Side-chain substitutions in a minibinder against Nitrincola MlaC

The target was the putative phospholipid-binding protein MlaC from Nitrincola, possibly a single domain of it. Its binding site combined strands bearing nonpolar and aromatic side chains, a loop rich in proline and arginine, and neighbouring helices.

Target sequence: MLRQLFWRPFLALLVLTASAQALAIDKDWEEAKAVVEETTEKMLVLMSDKSLLSASNKDRLETEIQNIVTPVIDFYGFGRGVMGRFARTATEEELQRFAGILKTTLVRTYSIAVSDFSVASYRIVPPRAPSPRPELQVVNVVMTSSAGQTFNILYYMRKDEGRWMLVNVMVEGINLRLTFQNQFADMYQRARSVSGVIDGWEERVASTIAQVVKDVEG

Starting binder, 91 residues: GSLLSQGFFYVESDDPDQPFYMWIFPDDDDGNKYSFYFLDPDGKKYELKWDNDDKEEAREKLEEILEELRKEGKASPEVVKYFEELIKELQ

Co-folded model of the target and the binder:
Amino acid sequence: MLRQLFWRPFLALLVLTASAQALAIDKDWEEAKAVVEETTEKMLVLMSDKSLLSASNKDRLETEIQNIVTPVIDFYGFGRGVMGRFARTATEEELQRFAGILKTTLVRTYSIAVSDFSVASYRIVPPRAPSPRPELQVVNVVMTSSAGQTFNILYYMRKDEGRWMLVNVMVEGINLRLTFQNQFADMYQRARSVSGVIDGWEERVASTIAQVVKDVEG
Amino acid sequence: GSLLSQGFFYVESDDPDQPFYMWIFPDDDDGNKYSFYFLDPDGKKYELKWDNDDKEEAREKLEEILEELRKEGKASPEVVKYFEELIKELQ
């Protein structure tokens, strides 16, 4: 039986060698994945706290969501992308104001959604090939709701000055940045100014998010 | 909105039997330079770079790539959709 003991250590060594090579090939994706995974886990812990989800804790819930998303979402950059061609004529004050409105709206909308929706599980799907730009990564997450529905989410990540930041999301093929960019342009046709669009943004975004959710669920 | 106005663009196949990757990146802040990467179902890589002075040449090369994919049975409706959208943006 000495031959069987000899083969077992040999097979274990081959497996370890292959695993080390795979990790070295896609280090940058693993870093981006870690940020997405950590953020997702923090959100799930938050959603599991039943006392925090009560109506009396709405402001606390919004503060906790804001603390989780602020380090990982570039709202100023996202807002410039949503403005699209109108960003060139926007003042710095308008850009900052819009970034603030986007953050407030996202936090408020998400706080309402976590009261009505729960996640049973998620998995992160590795890419089939490395990104051609190490500082740009996409993290594919498949979420399963408690109702058994699955959602494919692509998190677009950019490394900027040593930090991985979320710069776009695609949910079931619906590109969020493009959707909001079209919304901004549509509103601009009537408001005729960047400030006029910003003034009406929160109400229109809530309607747009509701339609995206409906399109994904349909 | 357009493929070129979204920052970087990424899509991969919904069909595991016909996999592909497509990446489009701005190479400058002003939107004058771009890179295109495409992996077909067999892992063959297609790369293209262009700027505003090279748009017609880039469009012609994208059309050649799409025709090659059609001849090889690799031009799924999803692949055709994204290639035609990009080709249209370069006209």

All structures and outcomes described here were computed, and none was measured. Every substitution was in the binder, and every residue numbered 80 or above in this text belongs to the target.

1. The first candidate changed Phe25 to Leu in the binder's second strand, where the ring had rested against target Pro132, Arg133 and Leu136. Predicted binding was stronger, and the substitution was kept. Leucine retained only Pro132 and Arg133, while binder Phe9 reached target Met170 and binder Glu12 hydrogen-bonded to target Asn140. A smaller nonpolar side chain may have let the rest of the interface settle.

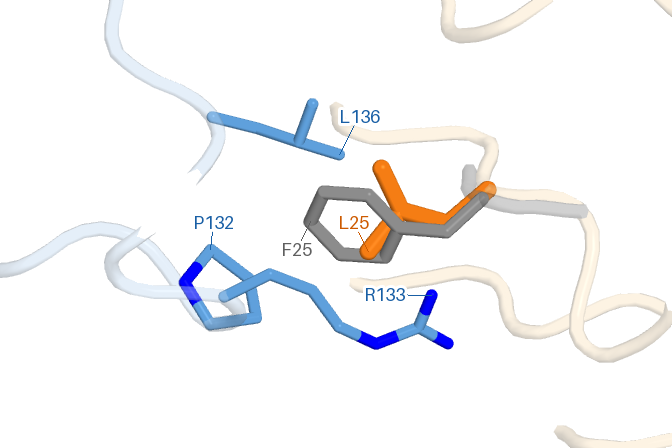
Phe25 to Leu beside target Pro132, Arg133 and Leu136, with the old side chain gray, the new one orange and target residues blue. The close-ups each come from a single predicted structure, whose polar contacts are dashed; a bond that most other predictions lack is treated as absent in the text.

2. Tyr21 to Gln came with Leu39 to Val. The tyrosine had grazed target Arg128 and Ala129, and the leucine had leaned on Arg128. Predicted binding was essentially unchanged, and neither was adopted. Gln21 hydrogen-bonded to the Ala129 backbone while Val39 only brushed the loop, so a polar gain may have offset lost packing.

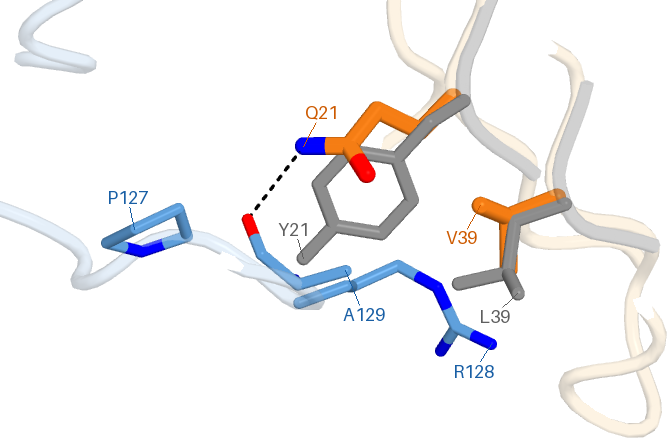
Tyr21 to Gln and Leu39 to Val near target Arg128 and Ala129.

3. Tyr21 to Phe removed the hydroxyl from the same second-strand residue at the edge of target Arg128 and Ala129. This was predicted to destabilize the complex and was dropped. The ring packed against both, but the binder shifted and its Phe8 lost target Val167. The position may prefer a polar group.

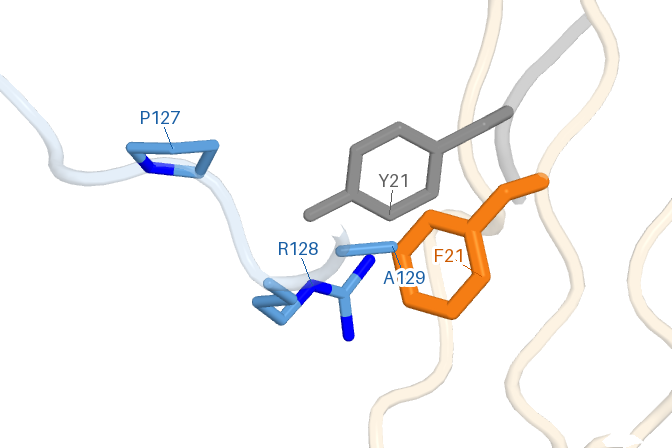
Tyr21 to Phe near target Pro127, Arg128 and Ala129.

4. Tyr37 to His and Asp40 to Thr altered the third strand, where tyrosine had covered target Pro132 and aspartate had just reached Arg128. Predicted binding weakened, so both were discarded. His37 still met Pro132, while Thr40 had no lasting partner. A smaller, more polar ring may suit proline less well, though either substitution could have been responsible.

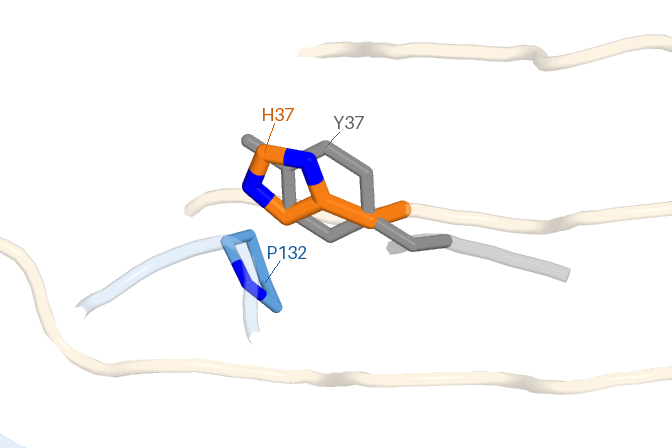
Tyr37 to His beside target Pro132.

5. Phe8 to Tyr added a hydroxyl to a binder loop residue nestled among target Leu136, Tyr156 and Val167. Predicted binding was weaker, and phenylalanine stayed. Tyrosine hydrogen-bonded to the backbones of Gln137 and Met157 but lost Val167. Those bonds perhaps failed to repay the cost of stripping water from the hydroxyl.

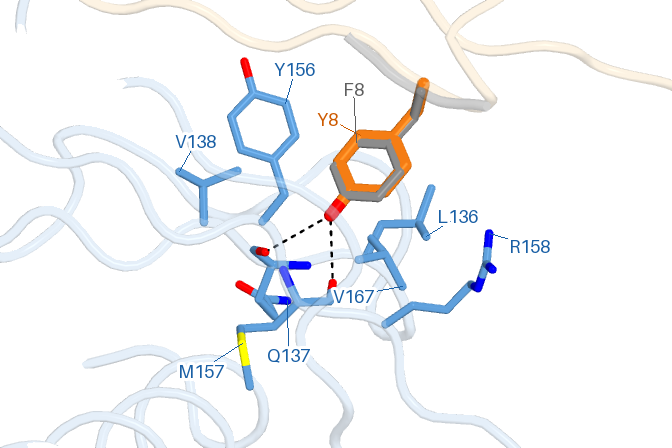
Phe8 to Tyr among target Leu136, Gln137, Tyr156, Met157 and Val167.

6. Asp40 to Glu lengthened an acid that had scarcely touched target Arg128. The complex was predicted to be less stable, and aspartate was retained. Glu40 made no persistent contact, binder Phe9 left target Met170, and binder Gln6 switched its hydrogen bond from Leu178 to Asn175. The local contacts offered little explanation.

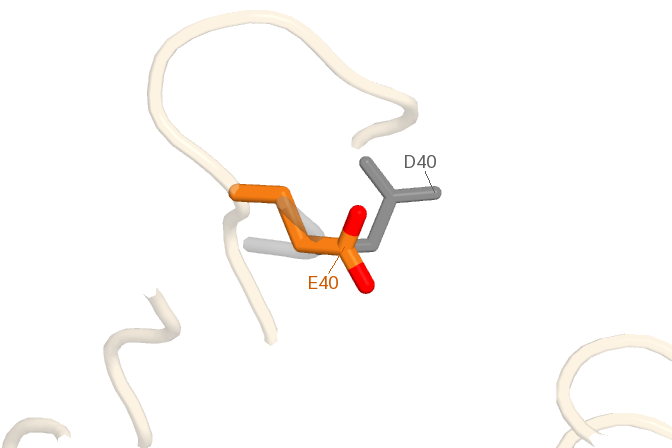
Asp40 to Glu, with the old binder overlaid on the new pose.

7. Pro19 to Thr was paired with Tyr21 to Arg. The loop proline had packed against target Arg128, which the tyrosine touched lightly. Predicted binding was much weaker, and the pair was rejected. Thr19 kept only a glancing contact, and Arg21 lay against the likewise positive Arg128. Charge repulsion and lost proline packing were both plausible causes.

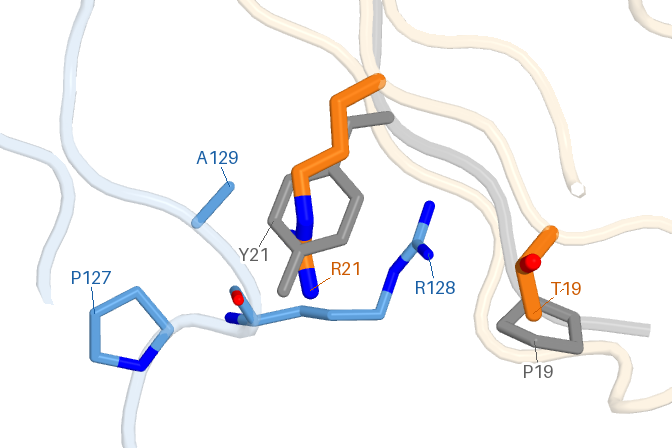
Pro19 to Thr and Tyr21 to Arg near target Arg128 and Ala129.

8. Ser2 to Val accompanied Phe8 to Met. The serine had skimmed target Leu178 and Gln181, and the ring had met Leu136, Tyr156 and Val167. Together they were predicted to destabilize the complex, and neither was kept. Val2 found no stable contact, Met8 missed Val167, and the binder moved, losing hydrogen bonds to Gln181 and Asn182. Flexible methionine may have anchored it less well, although its effect was not isolated.

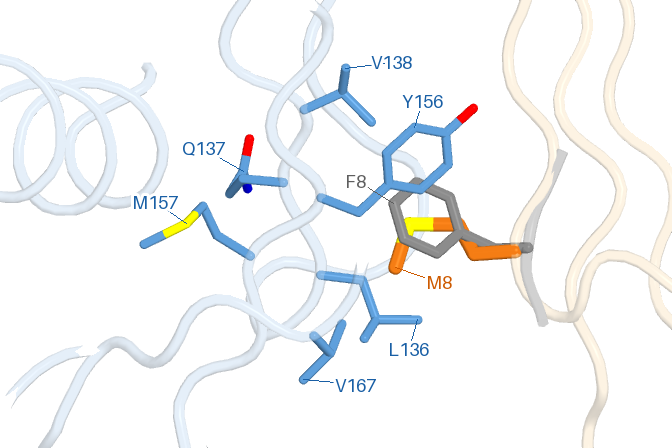
Phe8 to Met near target Leu136, Tyr156 and Val167, with the old binder overlaid on the new pose.

9. Gln6 to Asn shortened a loop residue that had lain against target Leu178 and hydrogen-bonded to its backbone. This was predicted to stabilize the complex, and it joined Leu25 in the best design so far. Asn6 packed against Arg177 and Leu178 and formed hydrogen bonds with Arg177 and the Gly81 backbone. The shorter amide probably fitted these helices more closely.

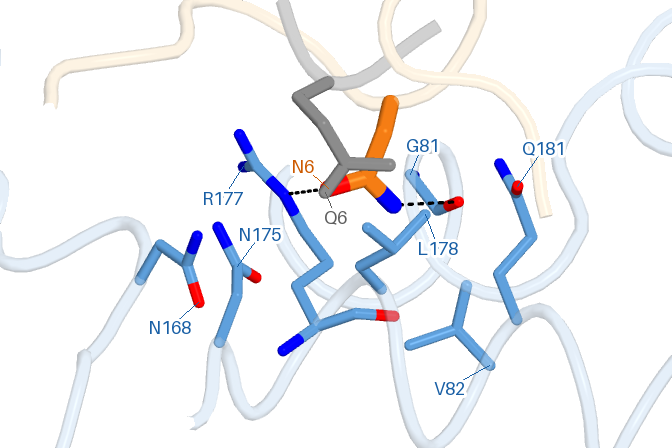
Gln6 to Asn among target Gly81, Arg177 and Leu178.

10. Tyr10 to Phe and Glu12 to Lys changed the first strand. Tyr10 had contacted target Val138, Leu154 and Tyr156, with a backbone hydrogen bond to the last, and Glu12 had bonded to Asn140. Predicted binding strengthened, and both were carried forward. Phe10 preserved those contacts, Lys12 added packing to the Asn140 bond, and binder Tyr21 and Leu25 gained Pro127 and Leu136, respectively. A less polar ring on a nonpolar patch, lysine's long chain, or both may have helped.

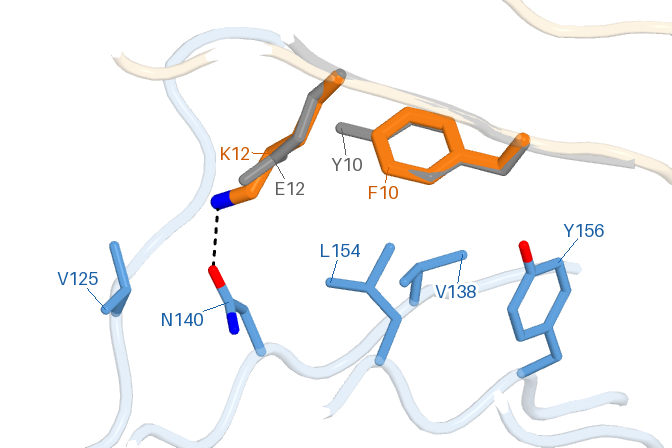
Tyr10 to Phe and Glu12 to Lys beside target Val138, Asn140, Leu154 and Tyr156.

11. Leu25 to Gln placed an amide where leucine had met target Arg133 and Leu136. Predicted binding fell sharply, so leucine remained. Glutamine touched the same residues, but binder Lys12, Pro19 and Tyr21 each lost packing. The position appeared to need nonpolar character as well as modest size.

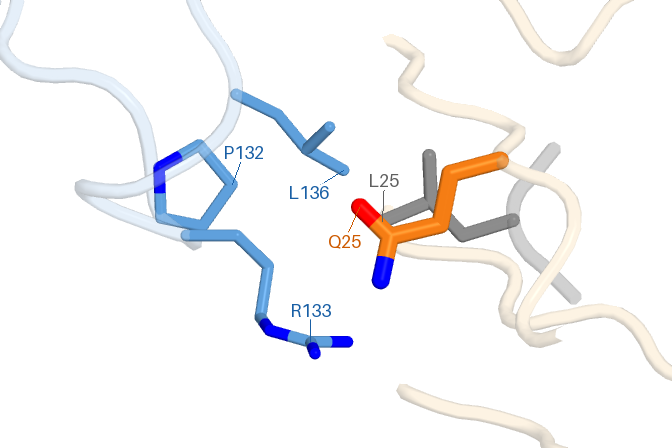
Leu25 to Gln beside target Pro132, Arg133 and Leu136.

12. This candidate combined Lys12 to Tyr with Asp27 to Glu. The lysine had engaged target Asn140, and the loop aspartate had formed a salt bridge with Arg133. The pair was predicted to destabilize the complex greatly and was set aside. Glu27 kept the bridge, and Tyr12 reached Pro127, Asn140 and the Val125 backbone, but binder Ser2 and Ser5 lost their bonds to target Gln181. Either larger side chain may have disturbed the fit farther away.

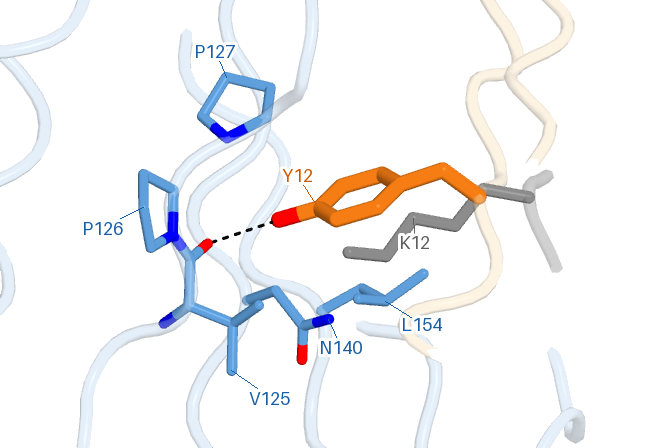
Lys12 to Tyr near target Val125, Pro127 and Asn140.

13. Leu3 to Ile came with Phe10 to Trp. The leucine had brushed target Leu178, and the ring had sat on Val138, Leu154 and Tyr156. Predicted binding was far weaker, and neither was retained. Both new residues kept the same partners, while binder Phe8 lost its backbone bond to target Arg177. Tryptophan may have been too bulky, but the contacts did not establish a cause.

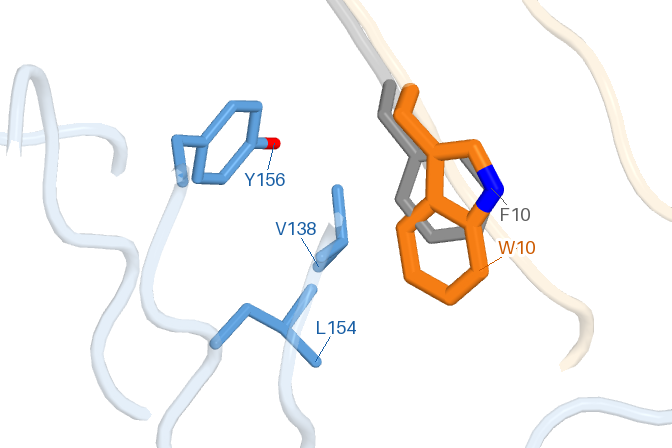
Phe10 to Trp beside target Val138, Leu154 and Tyr156.

14. Tyr37 to Arg replaced the ring lying on target Pro132. A large loss of stability was predicted, and tyrosine stayed. Arg37 had no consistent partner, and the binder shifted, losing backbone bonds to Arg177, Gln181 and Asn182. Aromatic packing on proline probably helped hold the pose, and another positive charge may have suited this arginine-bearing loop poorly.

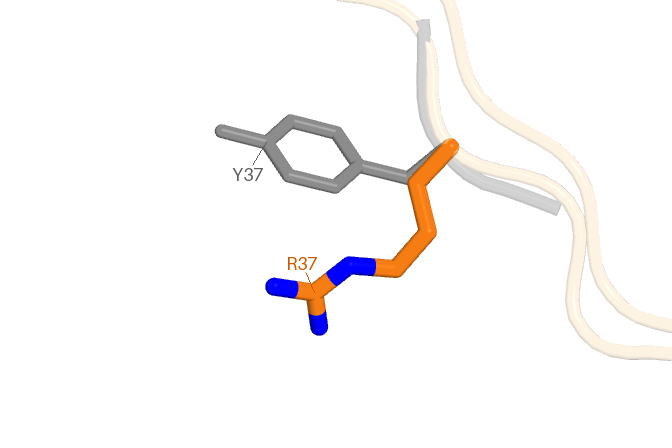
Tyr37 to Arg, with the old binder overlaid on the new pose.

15. Phe8 to Glu put an acid in place of a ring that by then contacted target Leu136, Val138, Tyr156 and Met157. Predicted binding was weaker, and the candidate was dropped. Glu8 formed a salt bridge with Arg158 but packed only against Leu136. The charge pair apparently could not replace the nonpolar contact.

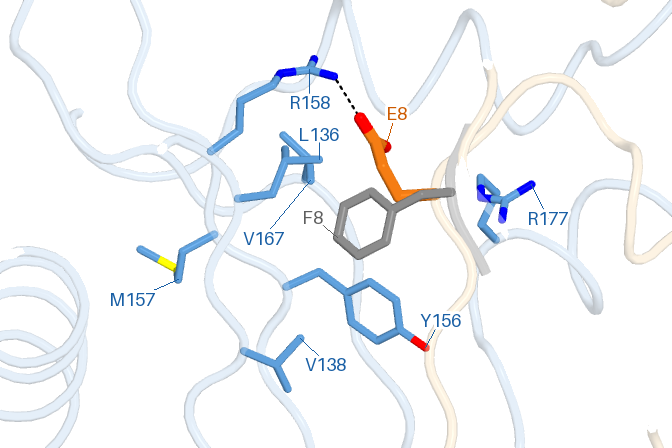
Phe8 to Glu among target Leu136, Val138, Tyr156, Met157 and Arg158.

16. Leu3 to Phe enlarged a loop residue in marginal contact with target Leu178. Predicted binding stayed about level, leaving the best design so far unchanged. Phe3 settled against Leu178 and binder Ser2 and Ser5 gained backbone bonds to target Arg177, but binder Leu25 lost Leu136. These changes may have cancelled out.

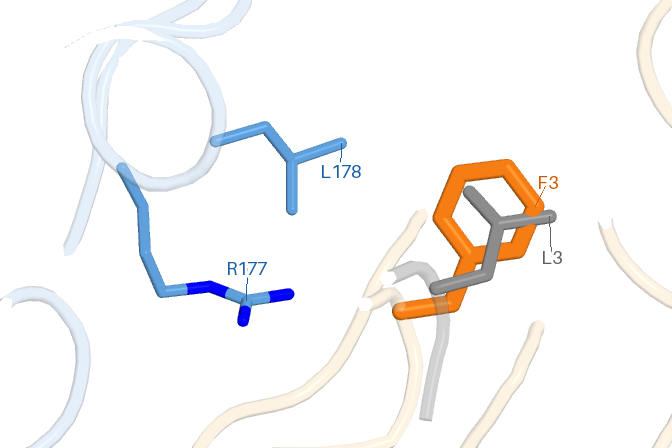
Leu3 to Phe near target Arg177 and Leu178.

17. Ser2 to Arg was combined with Phe8 to Ile. The serine's backbone had bonded to target Gln181, and the ring had spanned Leu136, Val138, Tyr156 and Met157. The pair was predicted to destabilize the complex and was not adopted. Arg2 merely grazed Leu178, Ile8 lost Val138 and Met157, and hydrogen bonds to Gln181 and Asn182 disappeared. Isoleucine probably lacked the ring's reach, though arginine may have contributed.

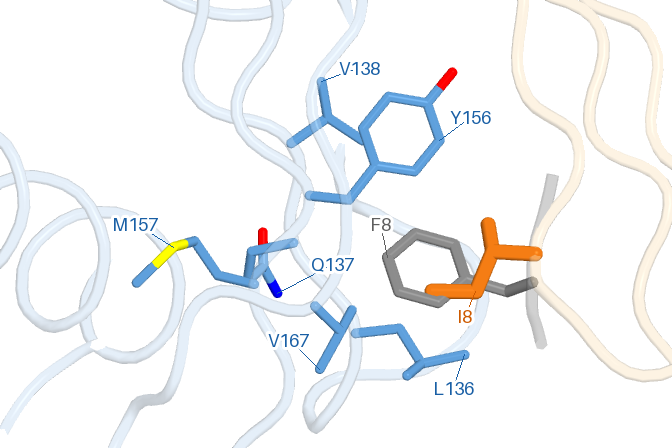
Phe8 to Ile among target Leu136, Val138, Tyr156 and Met157.

The best design overall was candidate 10, carrying Gln6 to Asn, Tyr10 to Phe, Glu12 to Lys and Phe25 to Leu. Its predicted binding was much stronger than that of the starting design, and its interface was modelled with confidence. In this model binder Asn6 lay against target Arg80, Gly81 and Gly84, so its exact partners varied between predictions.

Final sequence: GSLLSNGFFFVKSDDPDQPFYMWILPDDDDGNKYSFYFLDPDGKKYELKWDNDDKEEAREKLEEILEELRKEGKASPEVVKYFEELIKELQ

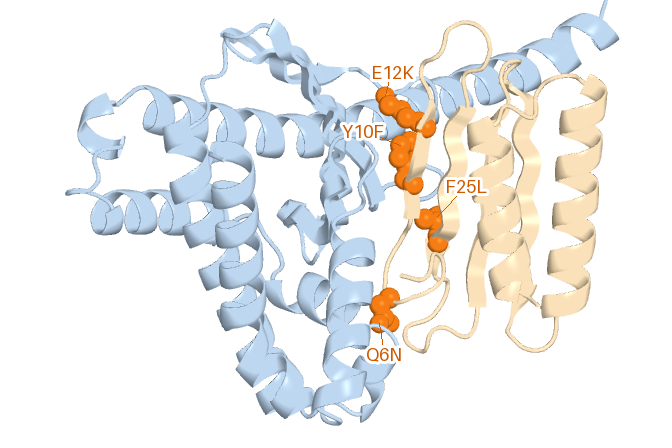
The final complex, with the target pale blue, the binder pale orange and side chains that differ from the start as orange spheres.

Against the target's strands, the predictions favored phenylalanine at binder positions 8 and 10, with a backbone hydrogen bond from position 10 to target Tyr156 and Lys12 beside target Asn140. Phe10 and Lys12 were supported only as a pair. At the helices they favored a short amide at position 6, with the binder's opening residues hydrogen-bonded to target Gln181 and Asn182. Along the target loop they favored compact, nonpolar Leu25, aromatic Tyr37 on Pro132, and an uncharged side chain able to hydrogen-bond at position 21. The best design also retained Pro19, Asp40 and the salt bridge from Asp27 to target Arg133.

The predictions argued against replacing Phe8, even for new polar contacts, and against glutamine at position 25, glutamate at 40 and arginine at 37. Arginine at 21 and bulkier rings at 10 or 12 also looked unfavorable, although each was tested only alongside another substitution.